Scientist: The target is a nucleotidyltransferase domain-containing protein from a Chloroflexota bacterium: MPMMFRFAEQRRKLLEEEFLRIAGEMRTLGAIRFWAAGDLAADRVGPDSDLDLVVVHETDAPFRHRSDFFTSHLRPTVGVRFTVYTPRELEEFEETDLFLRHSLRLSTPVEV

The starting binder is this nanobody: QVQLQESGGGLVQAGGSLRLSCAASGNTSNVLYMGWYRQAPGKEREFVAGIFRGGTTYYADSVKGRFTISRDNAKNTVYLQMNSLKPEDTAVYYCAVIGLEVDLRYGPESYWGQGTQVTVSS

This is the structural model for those sequences.
Amino acid sequence: MPMMFRFAEQRRKLLEEEFLRIAGEMRTLGAIRFWAAGDLAADRVGPDSDLDLVVVHETDAPFRHRSDFFTSHLRPTVGVRFTVYTPRELEEFEETDLFLRHSLRLSTPVEV
Amino acid sequence: QVQLQESGGGLVQAGGSLRLSCAASGNTSNVLYMGWYRQAPGKEREFVAGIFRGGTTYYADSVKGRFTISRDNAKNTVYLQMNSLKPEDTAVYYCAVIGLEVDLRYGPESYWGQGTQVTVSS
């Protein structure tokens, strides 16, 4: 039996545990909603998979700087990408295109 | 939407066993995690056991070795086998889920069942 299967299972456990830890702390950081995208969302976690999280958070920061707040406060123990939208930005996506909302579960964020 | 229905609660003597079920229906493809929680009168709700979509299980220290969580994927149902029950296990037991999407207004758990009473007599 390949050792890569055992390592992928171990990686999945690490990602799931970190997702739950982050979920427990996100409200304190002011997040309103968040969801998994990428490999965890697709149930295709491999040995090198990271968390890909989309977050709804009220902020005046420019889009490309929003993730630093979450990385610095959460100090993730696995690789994590935070893609952060405001409620207003997300409402525009949800009202205008369900296909676009589905695409936010992909590894490529929609820039705003 | 996910709907959760607990069953299997009841009255049992100390040292006895019960098996709780939590059946999930609706849009269950997005459920990452299902957990059991309990609340005794006058106490805060506490975690009991949980199971991830990938099969990983977790237990509160107070129930390790006595309780077993398991899943039937075909029925979208999670079970809690409770053995060697003690009067301290008396509580309302709730099933809850955490989805791939989390709405944080009431905590990370997205949906809750109505609860099932477990009473353990001396």
């Amino acid at each position: 039996m390949p050792m890569m299967f055992r390592f992928a299972e171990q990686r999945r456990k690490l990602l799931e545990e970190e997702f739950l830890r982050i979920a427990g702390e996100m409200r304190t950081l002011g997040a309103i909603r968040f969801w998994a995208a990428g490999d965890l969302a697709a149930d295709r976690v491999g040995p090198d998979s990271d968390l890909d999280l989309v977050v709804v958070h009220e902020t005046d920061a420019p889009f490309r700087h929003r993730s630093d707040f979450f990385t610095s406060h959460l100090r993730p123990t696995v690789g994590v990408r935070f893609t952060v939208y405001t409620p207003r930005e997300l409402e525009e996506f949800e009202e205008t295109d369900l296909f676009l909302r589905h695409s936010l579960r992909l590894s490529t964020p929609v820039e705003v | 939407q996910v709907q959760l229905q607990e069953s299997g609660g009841g009255l049992v003597q100390a040292g006895g066993s019960l098996r709780l079920s939590c059946a999930a229906s609706g849009n269950t493809s997005n459920v990452l995690y299902m957990g059991w929680y309990r609340q005794a009168p006058g106490k805060e709700r506490e975690f009991v056991a949980g199971i991830f979509r990938g099969g990983t299980t977790y237990y509160a220290d107070s129930v390790k070795g006595r309780f077993t969580i398991s899943r039937d994927n075909a029925k979208n149902t999670v079970y809690l086998q409770m053995n060697s029950l003690k009067p301290e296990d008396t509580a309302v037991y709730y099933c809850a889920v955490i989805g791939l999407e989390v709405d944080l207004r009431y905590g990370p758990e997205s949906y809750w069942g109505q609860g099932t009473q477990v009473t353990v007599s001396s």

Where do they meet?

Colleague: Every structure and outcome here is computed, and none comes from an experiment. Numbering runs sequentially along each chain, without an antibody scheme.

The binder's CDR3 loop lies along a target strand, with Leu100, Val102 and Leu104 making backbone hydrogen bonds to the target's Ala36, Phe34 and Ile32, respectively. On a neighbouring helix, target Leu20 meets the binder's Tyr33, Phe52 and Ile98. That helix also carries the charged Lys13, Glu16, Glu17 and Arg27.

Scientist: What happens in the first trial, with the binder swaps Phe52Trp and Leu104Phe?

Colleague: The pair scores far below the start, which remains the running best. Phe52 in CDR2 rests against target Glu16 and Leu20, while Leu104 nestles among target Met26, Arg27, Ala31, Ile32 and Phe34. The variant has no reliable placement on the target. Larger rings may not fit, but neither swap can be blamed individually.

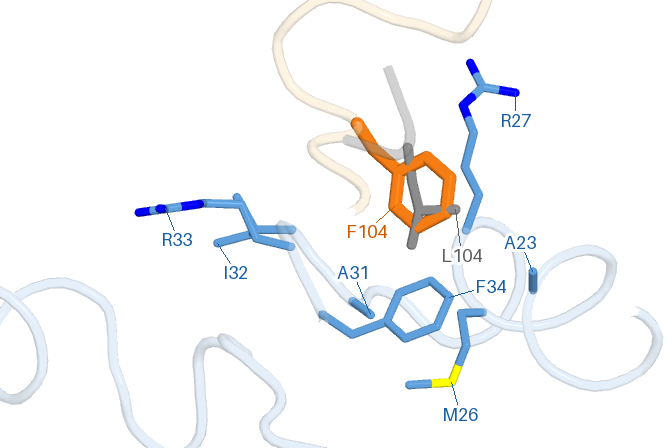
Leu104Phe is shown with the old side chain gray, the new one orange, and target residues including Met26, Arg27 and Phe34 blue. These views use one predicted model apiece and draw its polar contacts as dashes; the discussion ignores those that don't recur across predictions.

Scientist: What about Pro108Asn in CDR3?

Colleague: It is predicted to be helpful and becomes the running best. Proline lies against target Ala23, whereas asparagine hydrogen-bonds to target Arg27. An amide plausibly suits this spot because it can accept a bond from arginine, which proline's ring cannot. Other contacts rearrange too: binder Glu109 reaches target Ala23, while binder Val102 leaves target Phe19.

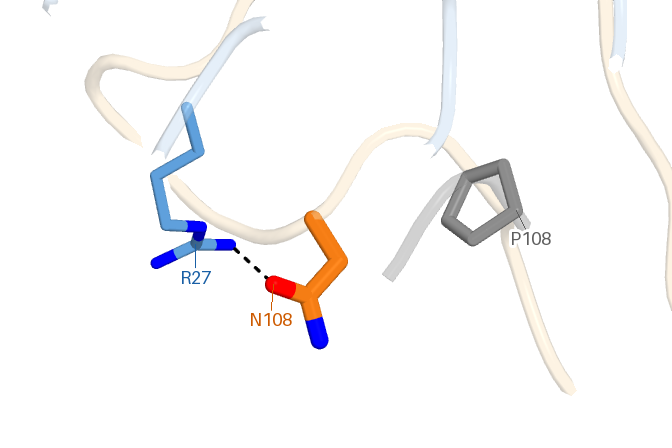
Pro108Asn is shown beside target Arg27, with the old binder laid onto the new pose.

Scientist: From there, how do Asn108Trp and Glu109Val fare?

Colleague: They rank much lower. Tryptophan lies against target Leu20 and Ala23 but gives up the bond to Arg27, and valine loses glutamate's contact with Ala23. Binder Ile98 also comes away from target Leu20. The added hydrophobic surface apparently fails to repay those losses, so Asn108 and Glu109 stay.

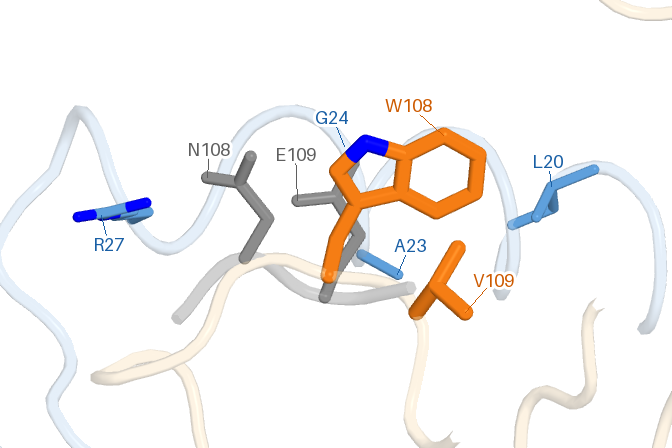
Asn108Trp and Glu109Val appear with target Leu20, Ala23, Gly24 and Arg27.

Scientist: And Met34Val together with Tyr58Lys?

Colleague: The predicted effect is positive, and both join the running best. Binder position 34, in CDR1, has no lasting target contact with either side chain. In CDR2, Tyr58 touches and hydrogen-bonds to target Glu17, while lysine only grazes target Leu20. Binder Phe52 now meets Glu17. These contacts don't really explain the gain or show which swap supplies it.

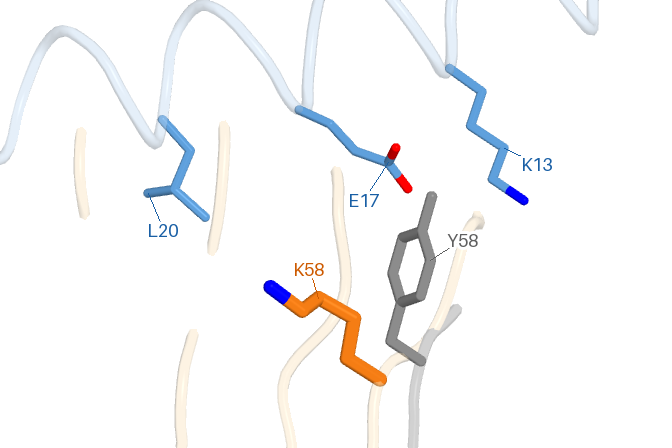
Tyr58Lys is drawn near target Lys13, Glu17 and Leu20.

Scientist: What do Arg53Glu and Ile98Phe do?

Colleague: They make the design far less likely to bind, by the model. In the running best, Arg53 of CDR2 forms a salt bridge with target Asp43 and a hydrogen bond to the backbone of target Leu40, while Ile98 touches target Leu20. The variant's pose is too uncertain to read. Glutamate could repel Asp43, though crowding by phenylalanine is also possible.

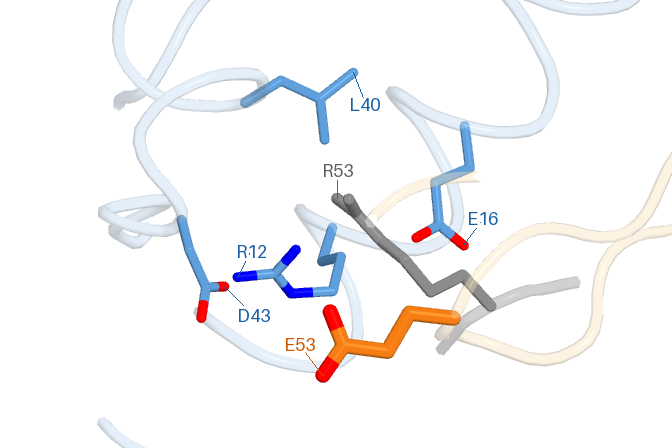
Arg53Glu is shown among target Arg12, Glu16, Leu40 and Asp43.

Scientist: How does the trial of Lys58Arg with Asp103Leu turn out?

Colleague: It scores far below the running best. Beforehand, Lys58 only brushes target Leu20, and Asp103 in CDR3 lies against target Arg33. Afterwards, no dependable complex emerges. Removing a negative charge beside that arginine may be costly, but its effect can't be separated from the swap at 58.

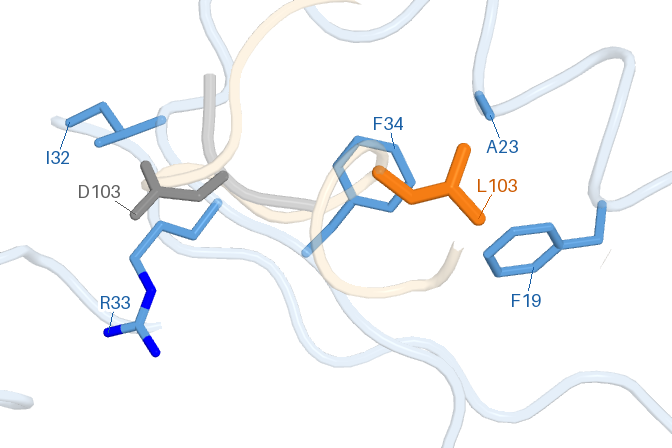
Asp103Leu appears near target Ile32, Arg33 and Phe34, with the variant laid onto the earlier design's pose.

Scientist: Suppose the swaps are Tyr33Ile and Arg53Phe?

Colleague: Together they are predicted to be very harmful. Tyr33 in CDR1 sits against target Leu20, which isoleucine hardly reaches. Phenylalanine at 53 leans on target Arg12 but cannot reproduce arginine's bonds to Leu40 and Asp43. Binder Ile98 loses Leu20 as well, so both poorer coverage of that leucine and missing polar bonds may contribute.

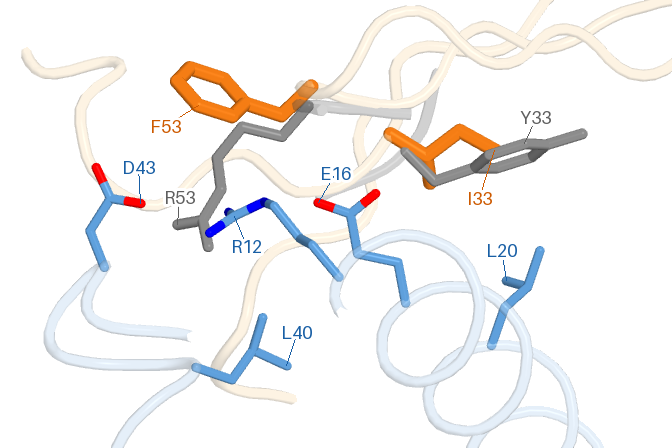
Arg53Phe and Tyr33Ile are drawn with target Arg12, Glu16, Leu20, Leu40 and Asp43.

Scientist: What comes of Asp103Thr and Arg105Lys in CDR3?

Colleague: That design ranks far lower. Asp103 rests on target Arg33, and binder Arg105 on target Ile32. Threonine only skims those residues, and lysine finds no consistent partner. Keeping the positive charge at 105 is not enough for this pair, perhaps because close packing along the strand matters.

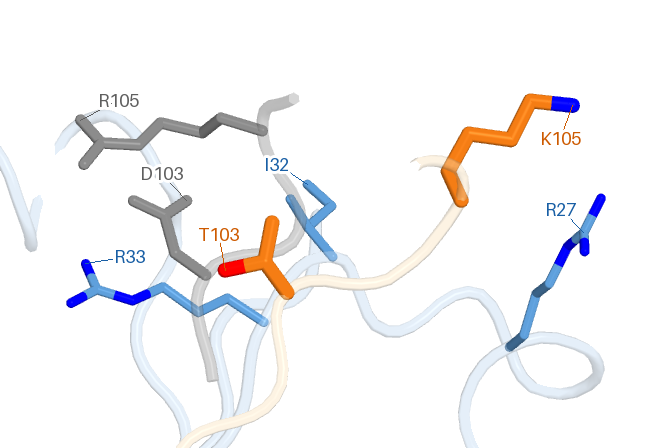
Arg105Lys and Asp103Thr appear with target Arg27, Ile32 and Arg33, with the old binder laid onto the new pose.

Scientist: And Asn30Gln paired with Glu109Val?

Colleague: The predicted effect is negative. Asn30 in CDR1 has only a glancing contact with the target, which glutamine doesn't maintain. Glu109 lies against target Ala23 and Gly24, and valine holds neither. Binder Arg53 also loses its salt bridge. Both trials containing Glu109Val go badly, which casts suspicion on it without isolating it.

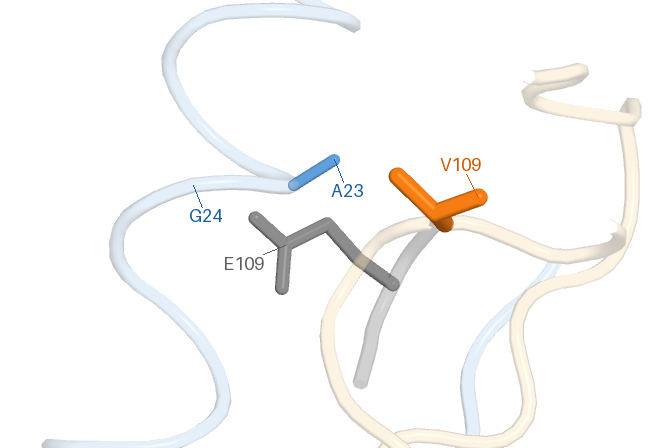
Glu109Val is shown beside target Ala23 and Gly24.

Scientist: What does Leu104His do alone?

Colleague: By the model, it leaves the nanobody much less likely to bind. Leucine fills a largely hydrophobic pocket formed by target Met26, Arg27, Ala31 and Phe34. With histidine, the binder cannot be placed with any certainty. This swap alone accounts for the drop, probably because a polar, flat ring suits the pocket poorly.

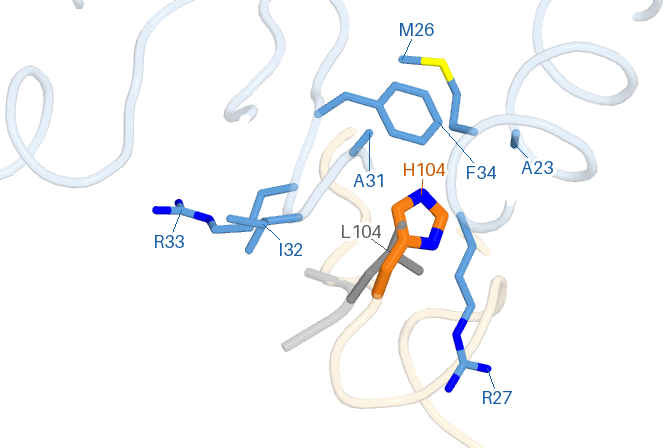
Leu104His is drawn among target Met26, Arg27, Ala31, Ile32 and Phe34.

Scientist: How about Phe52Arg with Leu100Phe?

Colleague: They score far below the running best. Phe52 spans target Glu16, Glu17 and Leu20, whereas arginine keeps Leu20 and forms a salt bridge with Glu17. Phenylalanine at 100 retains leucine's contacts with target Ala36 and Leu40. However, the binder shifts, and its Arg53 trades bonds to target Leu40 and Asp43 for a salt bridge with Glu16. The new charge pairs seem not to compensate for the disturbed fit.

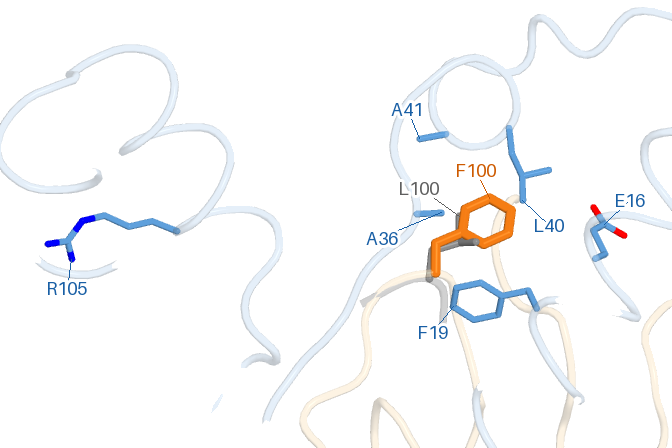
Leu100Phe appears with target residues including Phe19, Ala36, Leu40 and Ala41.

Scientist: What is the outcome for Thr56Phe and Glu101Ala?

Colleague: The design ranks higher and becomes the running best. In CDR2, threonine touches only target Lys13, while phenylalanine extends across Lys13, Glu16 and Glu17. Charged residues have hydrocarbon stems, which can support a ring. In CDR3, Glu101 has a salt bridge to target Arg33 and contact with Trp35, which alanine exchanges for contact with target Ser107. Binder Asn27 gains target Pro109, and binder Arg53 loses its bridge to Asp43. Broader packing may outweigh the lost salt bridges, though this trial can't apportion the credit.

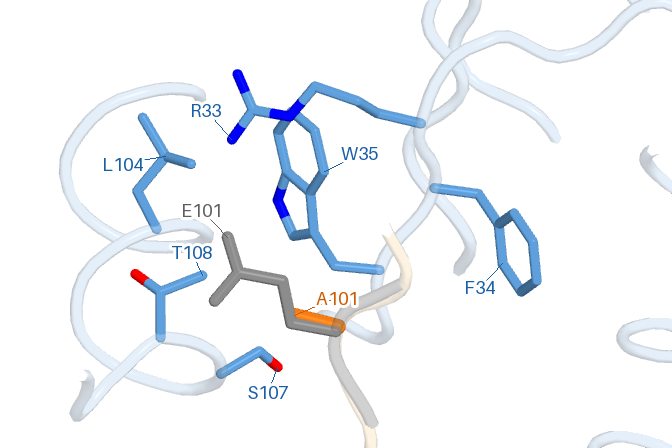
Glu101Ala is shown with target residues including Arg33, Trp35 and Ser107.

Scientist: With those carried forward, what about Ser29Gly and Arg105Val?

Colleague: That combination is predicted to be harmful. Ser29 in CDR1 has no regular partner, and glycine merely brushes target Pro109 and Val110. Valine at 105 removes a positive charge near target Arg33 but also most of arginine's contact with target Ile32. The packing may be worth more than the relief from repulsion, or glycine may loosen CDR1.

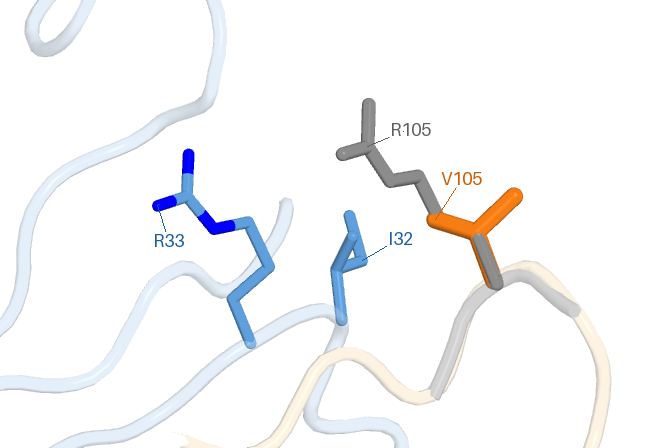
Arg105Val is drawn beside target Ile32 and Arg33.

Scientist: How does Gly54Phe in CDR2 compare?

Colleague: It scores below the running best. Glycine's backbone hydrogen-bonds to target Glu16. Phenylalanine loses that bond and lies against target Glu9 and Arg12 instead. Having no side chain probably lets the loop approach Glu16 in a way that a bulky residue prevents.

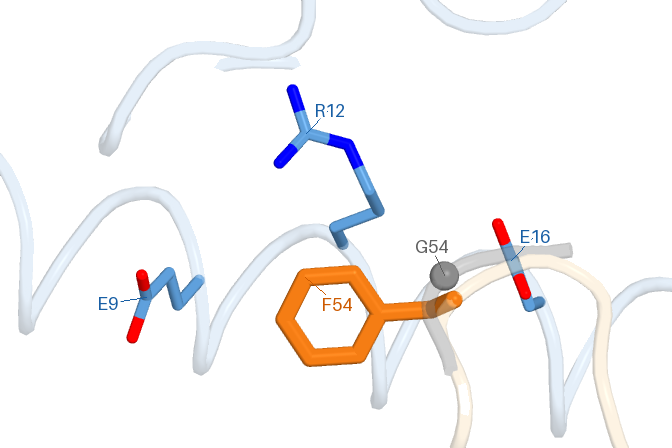
Gly54Phe appears with target Glu9, Arg12 and Glu16.

Scientist: And Gly99Asn with Leu104Val?

Colleague: The predicted effect is strongly negative. Binder position 99 only grazes target Phe19 either way. Valine at 104 keeps the backbone bond to target Ile32 and much of the pocket, but no longer reaches Met26. Binder Asn108 also loses its bond to target Arg27. Valine may be too short, although replacing glycine could also strain CDR3.

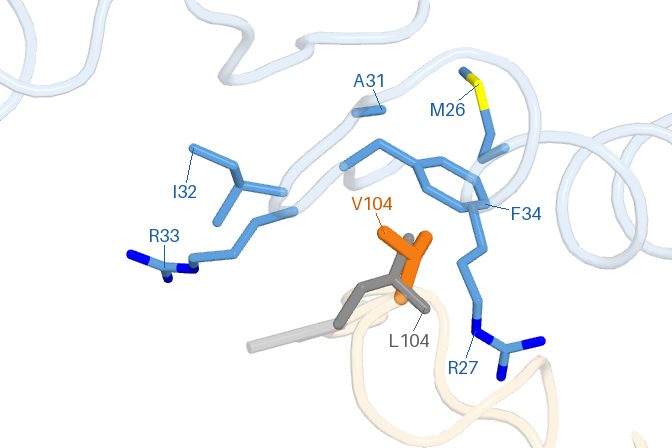
Leu104Val is shown among target Met26, Arg27, Ala31, Ile32 and Phe34.

Scientist: What happens with Phe56Leu?

Colleague: It ranks far lower, so phenylalanine stays. Leucine still touches target Lys13 and Glu17 but misses Glu16. Farther away, binder Asn27 loses target Pro109, and Asn108 its bond to target Arg27. Hydrophobicity alone seems insufficient here, and the ring's broad face probably matters.

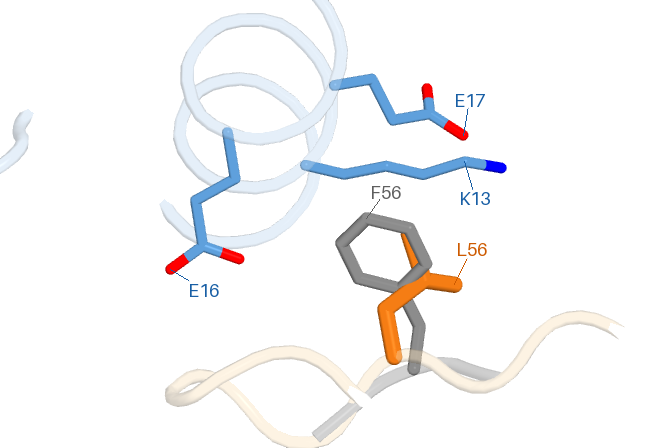
Phe56Leu is drawn against target Lys13, Glu16 and Glu17.

Scientist: Which design is best overall?

Colleague: The one carrying Met34Val, Thr56Phe, Tyr58Lys, Glu101Ala and Pro108Asn. It ranks far above the start, with a confidently predicted interface. Its sequence is: QVQLQESGGGLVQAGGSLRLSCAASGNTSNVLYVGWYRQAPGKEREFVAGIFRGGFTKYADSVKGRFTISRDNAKNTVYLQMNSLKPEDTAVYYCAVIGLAVDLRYGNESYWGQGTQVTVSS

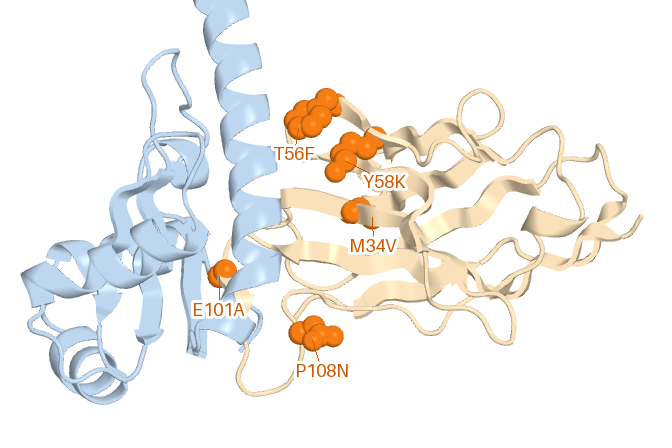
The whole final complex shows the target in pale blue and the binder in pale orange, with side chains that differ from the start as orange spheres.

Scientist: So what does this target want from a binder?

Colleague: The predictions favor a CDR3 whose backbone pairs with the target strand through positions 100, 102 and 104, while Tyr33, Phe52 and Ile98 cover target Leu20. Single swaps give the clearest preferences: leucine at 104 for the hydrophobic pocket, phenylalanine at 56 across the helix, asparagine at 108 to bond with target Arg27, and glycine at 54 beside target Glu16.

Paired swaps suggest, less firmly, keeping binder Arg53 for its bond to the target backbone, Asp103 and Arg105 along the strand, and Glu109 against the helix. The predictions disfavor histidine at 104, and possibly larger or shorter hydrophobic residues there, along with bulk at 54 and loss of the ring at 56. They also argue against adding a salt bridge or hydrophobic contact at the expense of the existing fit and backbone hydrogen bonds.